# Reading the interface between a minibinder and a bacterial glycosyltransferase

The target, a bacterial glycosyltransferase family 1 protein: MRVAIDGKRYYLNSSGLGRYSRSLIDQLISLGDEEDLDLILYRPKGEVKFEPKSQPHLTEVKADYLFPGHIGNAIWRFTKLPSLINNSGYDLFHGPSHVLPGKLKCPAVVTMLDLIFMRYPQYFKAWDRNYYRTSFKKSAQLADHIISISEATKADLINLFGIKEEKISVIYPGFDGVFSMLPKQKLDKIKKKYKIPKDYLLYVGNIEPRKNILKLAQAYNSLWECSAIDQDVQLLIVGQKGWYYKEILDGIDALPSREQIKLVGPVYGEDLAGFYQLAKVMAYPSMFEGFGYPVLEAMRLGTPVLTSNISSMPEAGGNAAHYVNPESLDEIRSGLCELLNDETYREKLVEKGTRHAESFNTMRMTRETLEVYRKLT

The starting minibinder, 70 residues long: MKELLKEIYESMREQGMLESDDPYAIALLIFLEAYGADPRDPDEVARADKENKEEFEKYYEIIKEIIKER

The two are predicted to dock like this:
């Protein structure tokens, strides 16, 4: 079976778009012989951040256009790429990040990670919203089948784009790469490197309004001020600055507990696994997510989770997280208080979470994706 | 420029990528693909916004002419 895949996000993006593409495509590459797959990966022009391992059943097709300036990207995307695909006799084309190059002669699959721009338009510039509405909706309509990474995203495709339910398969993403329990020696090195405190509440993700970090910090501050938790327990915020981050940081800086709230910045790989593993509680009270990777990452690393009762977070957390209404300061406060003070409750959630997280792996995601491919070919 | 944008526009029509002949929407699709930024990278978005407004107006005016001449 000859499967062509859009590699743009694989090659260029460190974000969740790139992470999904790399997890799926790397696993498809590793299964190529077993599954009788010839993979064609479309590579963008110019410098790339990531490269696949060379394999006999993997062909990379580099974008090749001679037009000067930025218009060449649009020529490639709207004229050359569809023509090349349609003249190459592929059994299937997969767009793993919201878009298809147009109407194709072969079966086409598109993956939809989220439609957040439709639900929270105030967090996006007008140019970006119009692009995403038109491009994503049209690609969803043109696709022969859609992979949704969550039931929440499937519901949005139905309710916001009018896509028929039978056209959509929910396939939860894998996350099993670098997130394995670390031995004590590596943890000790990470503790020293970042000066990690003995006890802390962890947040992982970008610093932006949708993630609800200011309300998390306010709930923590409320507990800290009245000594409802041990005042030596810190709040660590791991991630890069996102959109509208300044108001969040100003709000944190105004809190009485500000000296106990540490902005760690971005952390990657085994160092990030160490932050999860060493945390007392991981809090993820996001307003909306396509999936919510940090919930499962914390669970796999033996850390109890407080998260939102809306969007995709209940799917990610199952019966193994403490759920709150993310708009309720009181619920966040009460949940944090219970989790930070009750070791038995934390241990119960850890046991459930470790078991729950085992069902979300890259091999399962990839085999379910292959089932979609086989139904269309 | 006009001939290239006409080629892109005609290909988008053939591929079923257009819901209407709204020249603003068409120009925006072409422009964002030409200059597109990852919407989850705030530095890319801020740079695209700052640097590209006049170039978008150029695409928009040309697309209006192409559609009018159809």
């Amino acid at each position: 079976m000859r499967v062509a895949i859009d590699g743009k996000r694989y090659y260029l993006n460190s974000s969740g778009l790139g992470r999904y593409s790399r997890s799926l495509i790397d696993q498809l590459i590793s299964l190529g012989d077993e599954e009788d797959l010839d993979l064609i990966l479309y590579r963008p022009k110019g410098e790339v951040k990531f490269e696949p391992k060379s394999q006999p059943h993997l062909t990379e097709v580099k974008a090749d256009y001679l037009f000067p300036g930025h218009i060449g990207n649009a020529i490639w995307r709207f004229t050359k790429l569809p023509s090349l695909i349609n003249n190459s006799g592929y059994d299937l084309f997969h767009g793993p990040s919201h878009v298809l190059p147009g109407k194709l002669k072969c079966p086409a699959v598109v993956t939809m990670l989220d439609l957040i721009f439709m639900r929270y338009p105030q967090y996006f510039k007008a140019w970006d919203r119009n692009y995403y509405r038109t491009s994503f909706k049209k690609s969803a309509q043109l696709a022969d089948h859609i992979i949704s990474i969550s039931e929440a995203t499937k519901a949005d495709l139905i309710n916001l784009f009018g896509i028929k339910e039978e056209k959509i398969s929910v396939i939860y993403p894998g996350f099993d790469g670098v997130f394995s329990m670390l031995p004590k020696q590596k943890l000790d090195k990470i503790k020293k490197k970042y000066k990690i405190p003995k006890d802390y509440l962890l947040y992982v993700g970008n610093i932006e309004p949708r993630k609800n970090i200011l309300k998390l910090a306010q709930a923590y501050n409320s507990l800290w001020e009245c000594s409802a938790i041990d005042q030596d327990v810190q709040l660590l915020i791991v991630g890069q600055k996102g959109w509208y981050y300044k108001e969040i940081l100003d709000g944190i800086d105004a809190l009485p507990s500000r000296e106990q709230i540490k902005l760690v910045g971005p952390v990657y790989g085994e160092d990030l696994a160490g932050f999860y593993q060493l945390a007392k509680v991981m809090a993820y009270p996001s307003m909306f997510e396509g999936f919510g990777y940090p919930v499962l990452e914390a669970m796999r690393l033996g850390t109890p989770v407080l998260t939102s009762n809306i969007s995709s977070m209940p799917e990610a957390g199952g019966n193994a997280a403490h759920y709150v209404n993310p708009e309720s300061l009181d619920e966040i406060r009460s949940g944090l208080c219970e989790l930070l003070n009750d070791e038995t409750y934390r241990e119960k959630l850890v046991e459930k979470g470790t078991r729950h997280a085992e069902s979300f792996n890259t091999m399962r995601m990839t085999r379910e994706t292959l089932e979609v491919y086989r139904k269309l070919t | 420029m006009k001939e290239l944008l006409k080629e892109i526009y005609e290909s988008m029509r053939e591929q079923g990528m257009l819901e209407s002949d709204d020249p603003y929407a068409i120009a925006l699709l072409i422009f964002l693909e030409a200059y597109g930024a990852d919407p989850r990278d705030p530095d890319e978005v801020a740079r695209a916004d700052k640097e590209n407004k006049e170039e978008f107006e150029k695409y928009y005016e040309i697309i209006k002419e192409i559609i009018k001449e159809r």

The site on the target includes two helical stretches, one carrying H70, I71, N73 and F78, the other W127, N130, Y131 and F136. Basic residues such as K8 and R9 and several loops complete it. All structures and outcomes here are computed predictions, untested at the bench.

## 1. Position 48

Problem: Is A to G at position 48 predicted to enhance binding?

Solution: No, it is predicted to reduce binding. Neither this mutant nor the starting design, our current lead, is placed reliably on the target, so contacts offer no explanation. Flexible glycine may destabilize the binder's third helix.

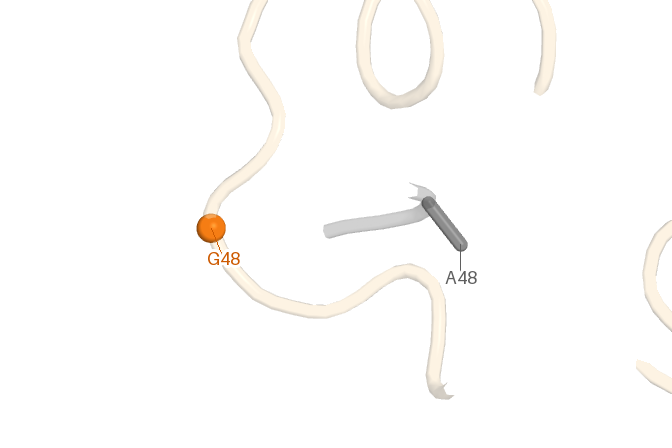
A to G at position 48, with the old binder overlaid on the new pose, the old side chain gray, the new orange, and no target residue (otherwise blue) near enough to draw. Throughout, dashed lines are the polar contacts of just the one model drawn; the text follows the consensus of the predictions, so the two can differ.

## 2. Position 28

Problem: Is the mutant with L to I at position 28 expected to bind worse?

Solution: No, about equally. The change keeps size and hydrophobicity in the binder's second helix, and the docking remains uncertain. L28 stays.

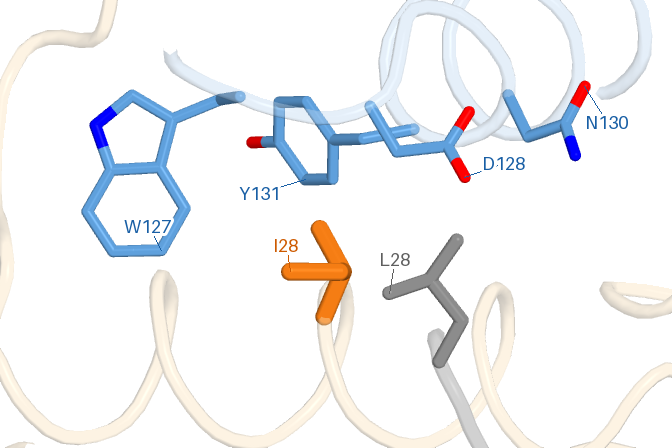
L to I at position 28, with target W127, N130 and Y131.

## 3. Position 30

Problem: Does I to M at position 30 make the modelled binder stickier?

Solution: No, it is predicted to be less sticky. With either residue in this second-helix position, the complex is too uncertain for contacts to tell us why. I30 stays.

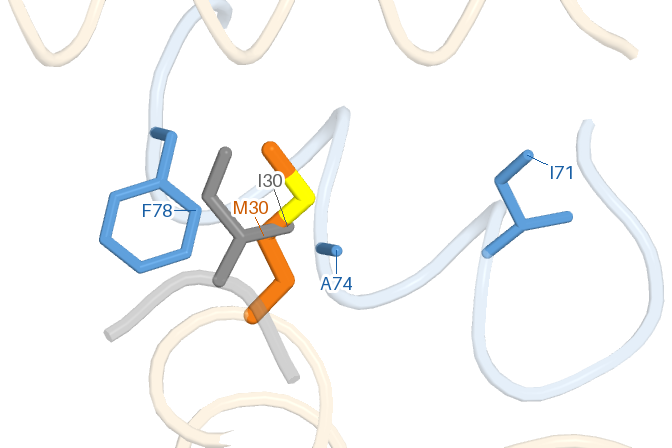
I to M at position 30, with target I71, A74 and F78.

## 4. Position 24

Problem: Does Y to F at position 24 enhance predicted binding?

Solution: No, it is essentially unaltered. Removing this hydroxyl from the second helix does yield a defined pose, with F24 against target W127, but no clear advantage follows. We keep Y24.

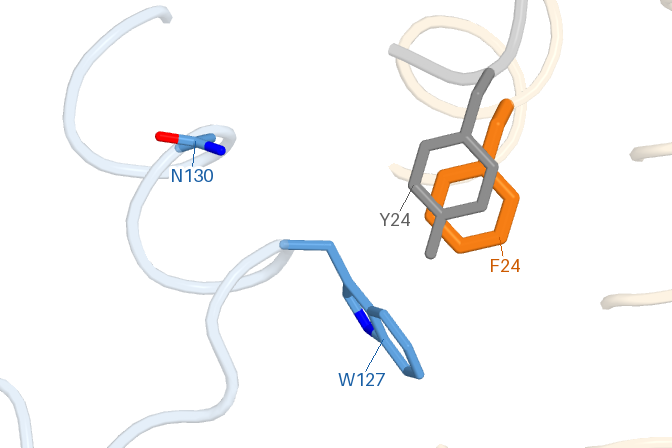
Y to F at position 24, with target W127 and N130.

## 5. Position 16

Problem: Should we expect worse binding from G to Y at position 16?

Solution: No, computed binding is about equal. A binder loop gains a large ring, yet the mutant still finds no convincing placement. The starting design remains the current lead.

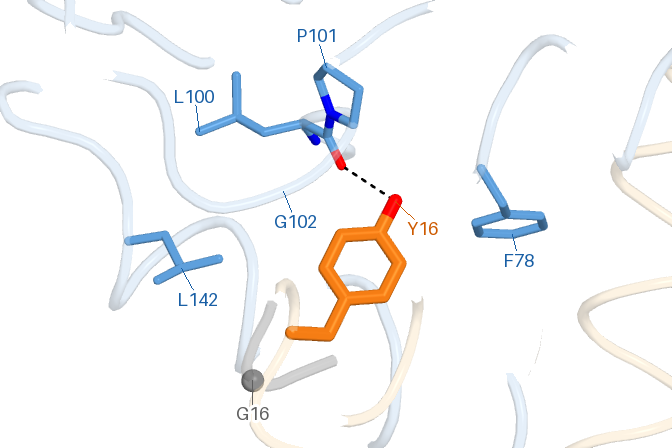
G to Y at position 16, with the old binder overlaid on the new pose, beside target F78, L100 and P101.

## 6. Position 40

Problem: Is R to T at position 40 predicted to make the binder stickier?

Solution: Yes, stickier. The previously uncertain pose becomes defined, with loop residue T40 resting against target H98 and F136. A short, neutral side chain plausibly fits beside these rings better than a long, charged one. This mutant becomes the current lead.

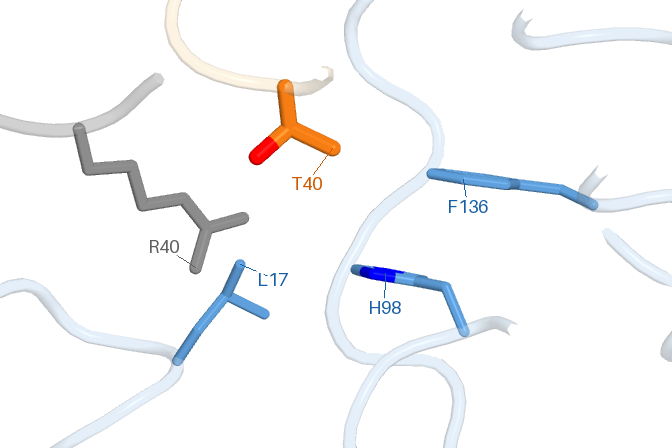
R to T at position 40, with the old binder overlaid on the new pose, beside target L17, H98 and F136.

## 7. Positions 15 and 36

Problem: Do Q to N at position 15 and G to H at position 36 together enhance computed binding?

Solution: Yes, they enhance it. In the first helix, Q15 lies against target P82, whereas N15 makes a backbone-to-backbone hydrogen bond with target K103. Loop residue G36 offers a backbone hydrogen bond to target R9, while H36 nestles against target K8, L12 and N73 and hydrogen bonds to N73.

Elsewhere, binder D43 loses its contacts with target G242 and W243, and binder D49 its salt bridge with target K125. Histidine may fill space that glycine leaves empty, but we cannot credit either change alone. Both enter the current lead.

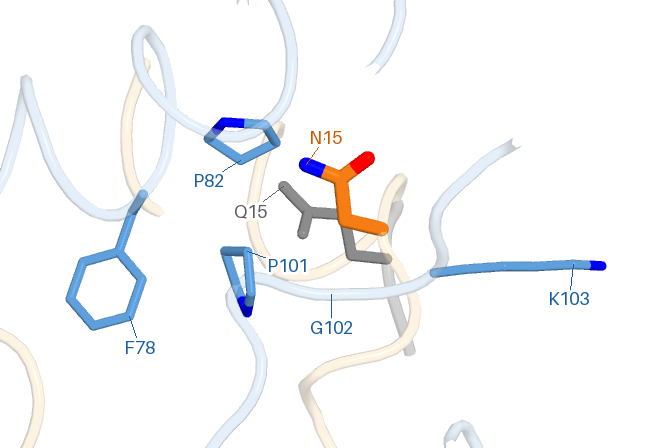
Q to N at position 15, with target F78, P82 and K103.

## 8. Position 33

Problem: Is the mutant with E to W at position 33 predicted to bind worse?

Solution: Yes, far worse. From the second helix, E33 forms a salt bridge with target K8 and lies against target A74, R77 and F78. With tryptophan, reliable docking disappears, probably because the charge pairing is gone and the bulky ring fits poorly. E33 stays.

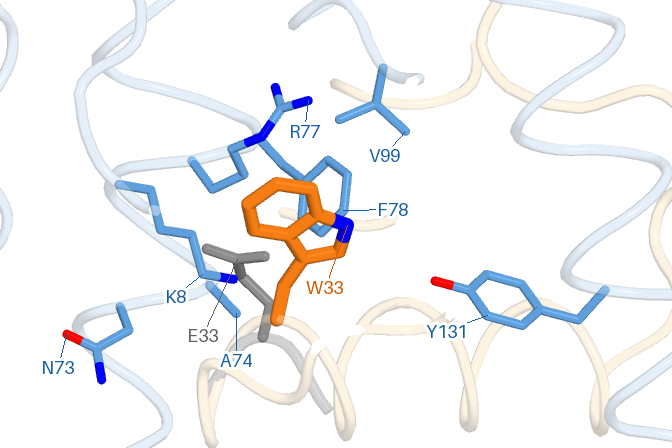
E to W at position 33, with target K8, A74, R77 and F78.

## 9. Position 39

Problem: Does P to W at position 39 make the modelled binder stickier?

Solution: No, about equally sticky. Both loop residues touch target Y132 and hydrogen bond to it through their backbone, and tryptophan also reaches target D128 and Y131. Binder L5 gains contact with target I71, and binder E33 a salt bridge with target R77. However, binder L28, E33 and A46 part from target Y131, A74 and W243, respectively. Gains and losses may cancel, and we keep P39.

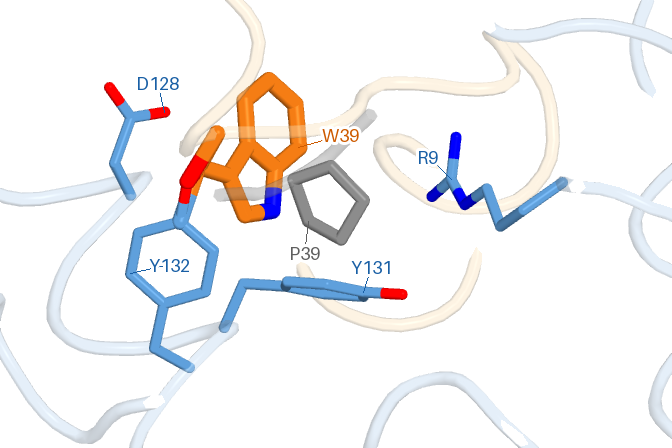
P to W at position 39, with target D128, Y131 and Y132.

## 10. Position 32

Problem: Is L to I at position 32 expected to enhance binding?

Solution: No, predicted binding is about the same. Either isomer reaches from the second helix to target Y131, suggesting that this ring accepts both hydrophobic shapes. Binder A46 loses touch with target W243 at little apparent cost. L32 stays.

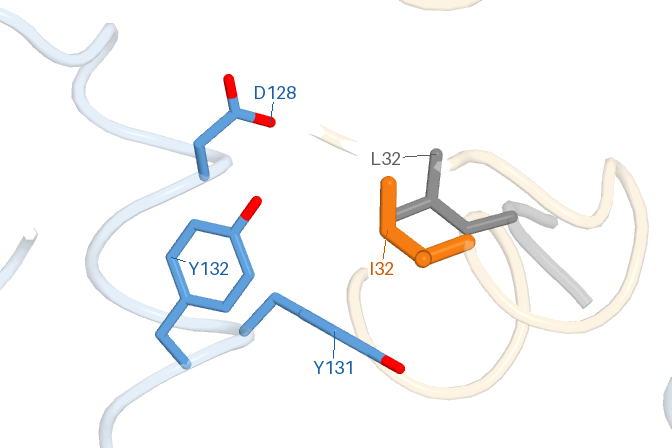
L to I at position 32, with target D128, Y131 and Y132.

## 11. Positions 29 and 34

Problem: With L to Q at position 29 and A to L at position 34, is computed binding worse?

Solution: Yes, much worse. In the current lead's second helix, L29 leans on target Y131, while A34 sits against target H70 and makes a backbone hydrogen bond to target N73. The mutant has no dependable pose. Polar glutamine may spoil a hydrophobic contact, leucine may crowd a tight spot, or both. Neither change is kept.

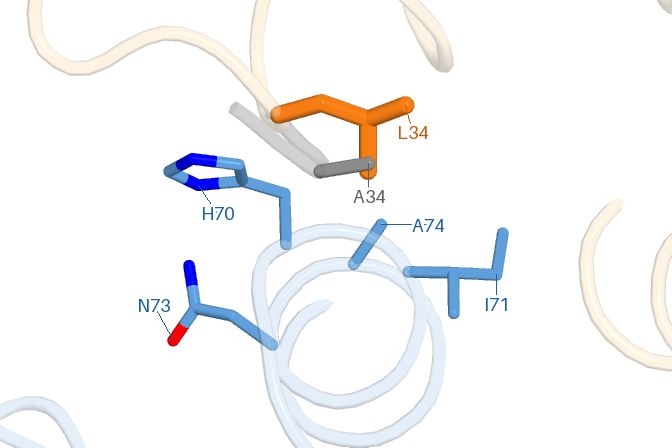
A to L at position 34, with target H70, I71 and N73.

## 12. Positions 4 and 35

Problem: Are L to M at position 4 and Y to A at position 35 predicted to make the binder stickier?

Solution: No, far less sticky. L4 in the first helix meets target F67 and I75, and Y35 in the second meets target H70, but the mutant cannot be placed with confidence. Losing the tyrosine ring could leave a gap, and flexible methionine could fit less snugly. We cannot separate the two effects, and the current lead stands.

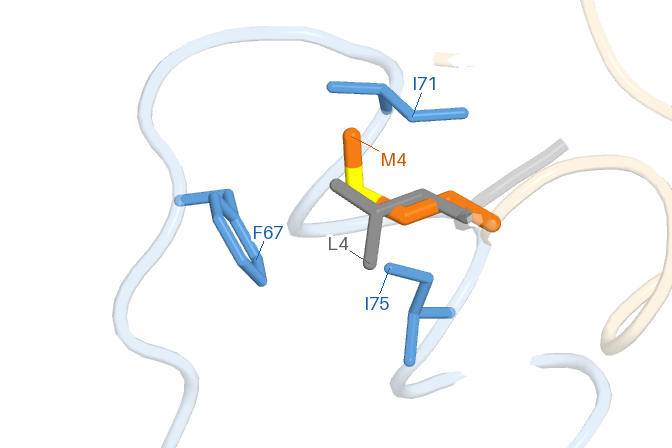
L to M at position 4, with target F67, I71 and I75.

## 13. Position 49

Problem: Does D to L at position 49 enhance predicted binding?

Solution: Yes, greatly. Neither the current lead's D49 nor the new L49 touches the target consistently, so direct contacts do not explain the gain. Elsewhere, binder D22 and A25 now meet target N130, with D22 forming a hydrogen bond, while binder P39 no longer rests against target Y132. Leucine favors helices more than aspartate does and may steady the third helix, helping the binder settle. The change is kept.

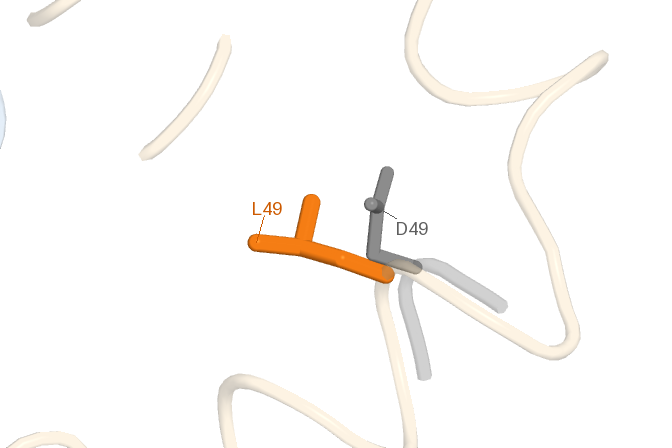
D to L at position 49, with no target residue near enough to draw.

## What this target wants

The best design overall carries N15, H36, T40 and L49, and is predicted to bind far better than the start: MKELLKEIYESMRENGMLESDDPYAIALLIFLEAYHADPTDPDEVARALKENKEEFEKYYEIIKEIIKER

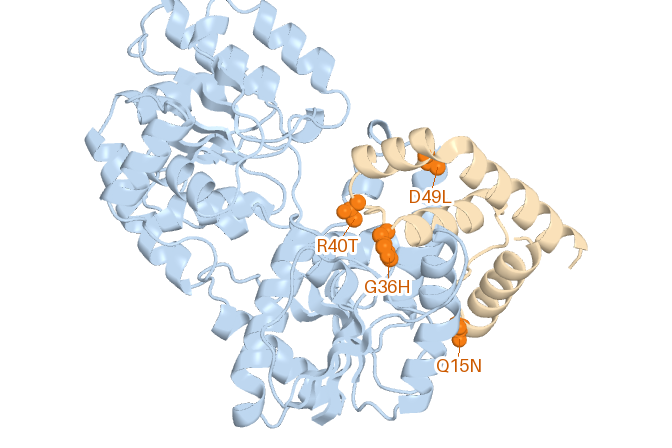
The final complex, with the target pale blue, the binder pale orange and the side chains that differ from the start as orange spheres.

The predictions favor hydrophobic side chains along the target's two helical stretches. Binder L4, I8 and M12 cover the patch formed by target I71, I75 and F78, while binder L28, L29 and L32 gather around target Y131. Beside them, an acidic E33 on the binder pairs with target K8.

They also favor a compact, neutral T40 against target F136, the combination of N15 and H36 near target K103 and N73, and a helix-friendly L49, even without direct contact. Extra aromatic bulk at binder position 16 or 39 brings no clear predicted gain.

The predictions argue against glycine at binder position 48, methionine at 30 and especially tryptophan at 33. They also support keeping L29 with a small A34, and L4 with an aromatic Y35, although that evidence comes only from paired changes.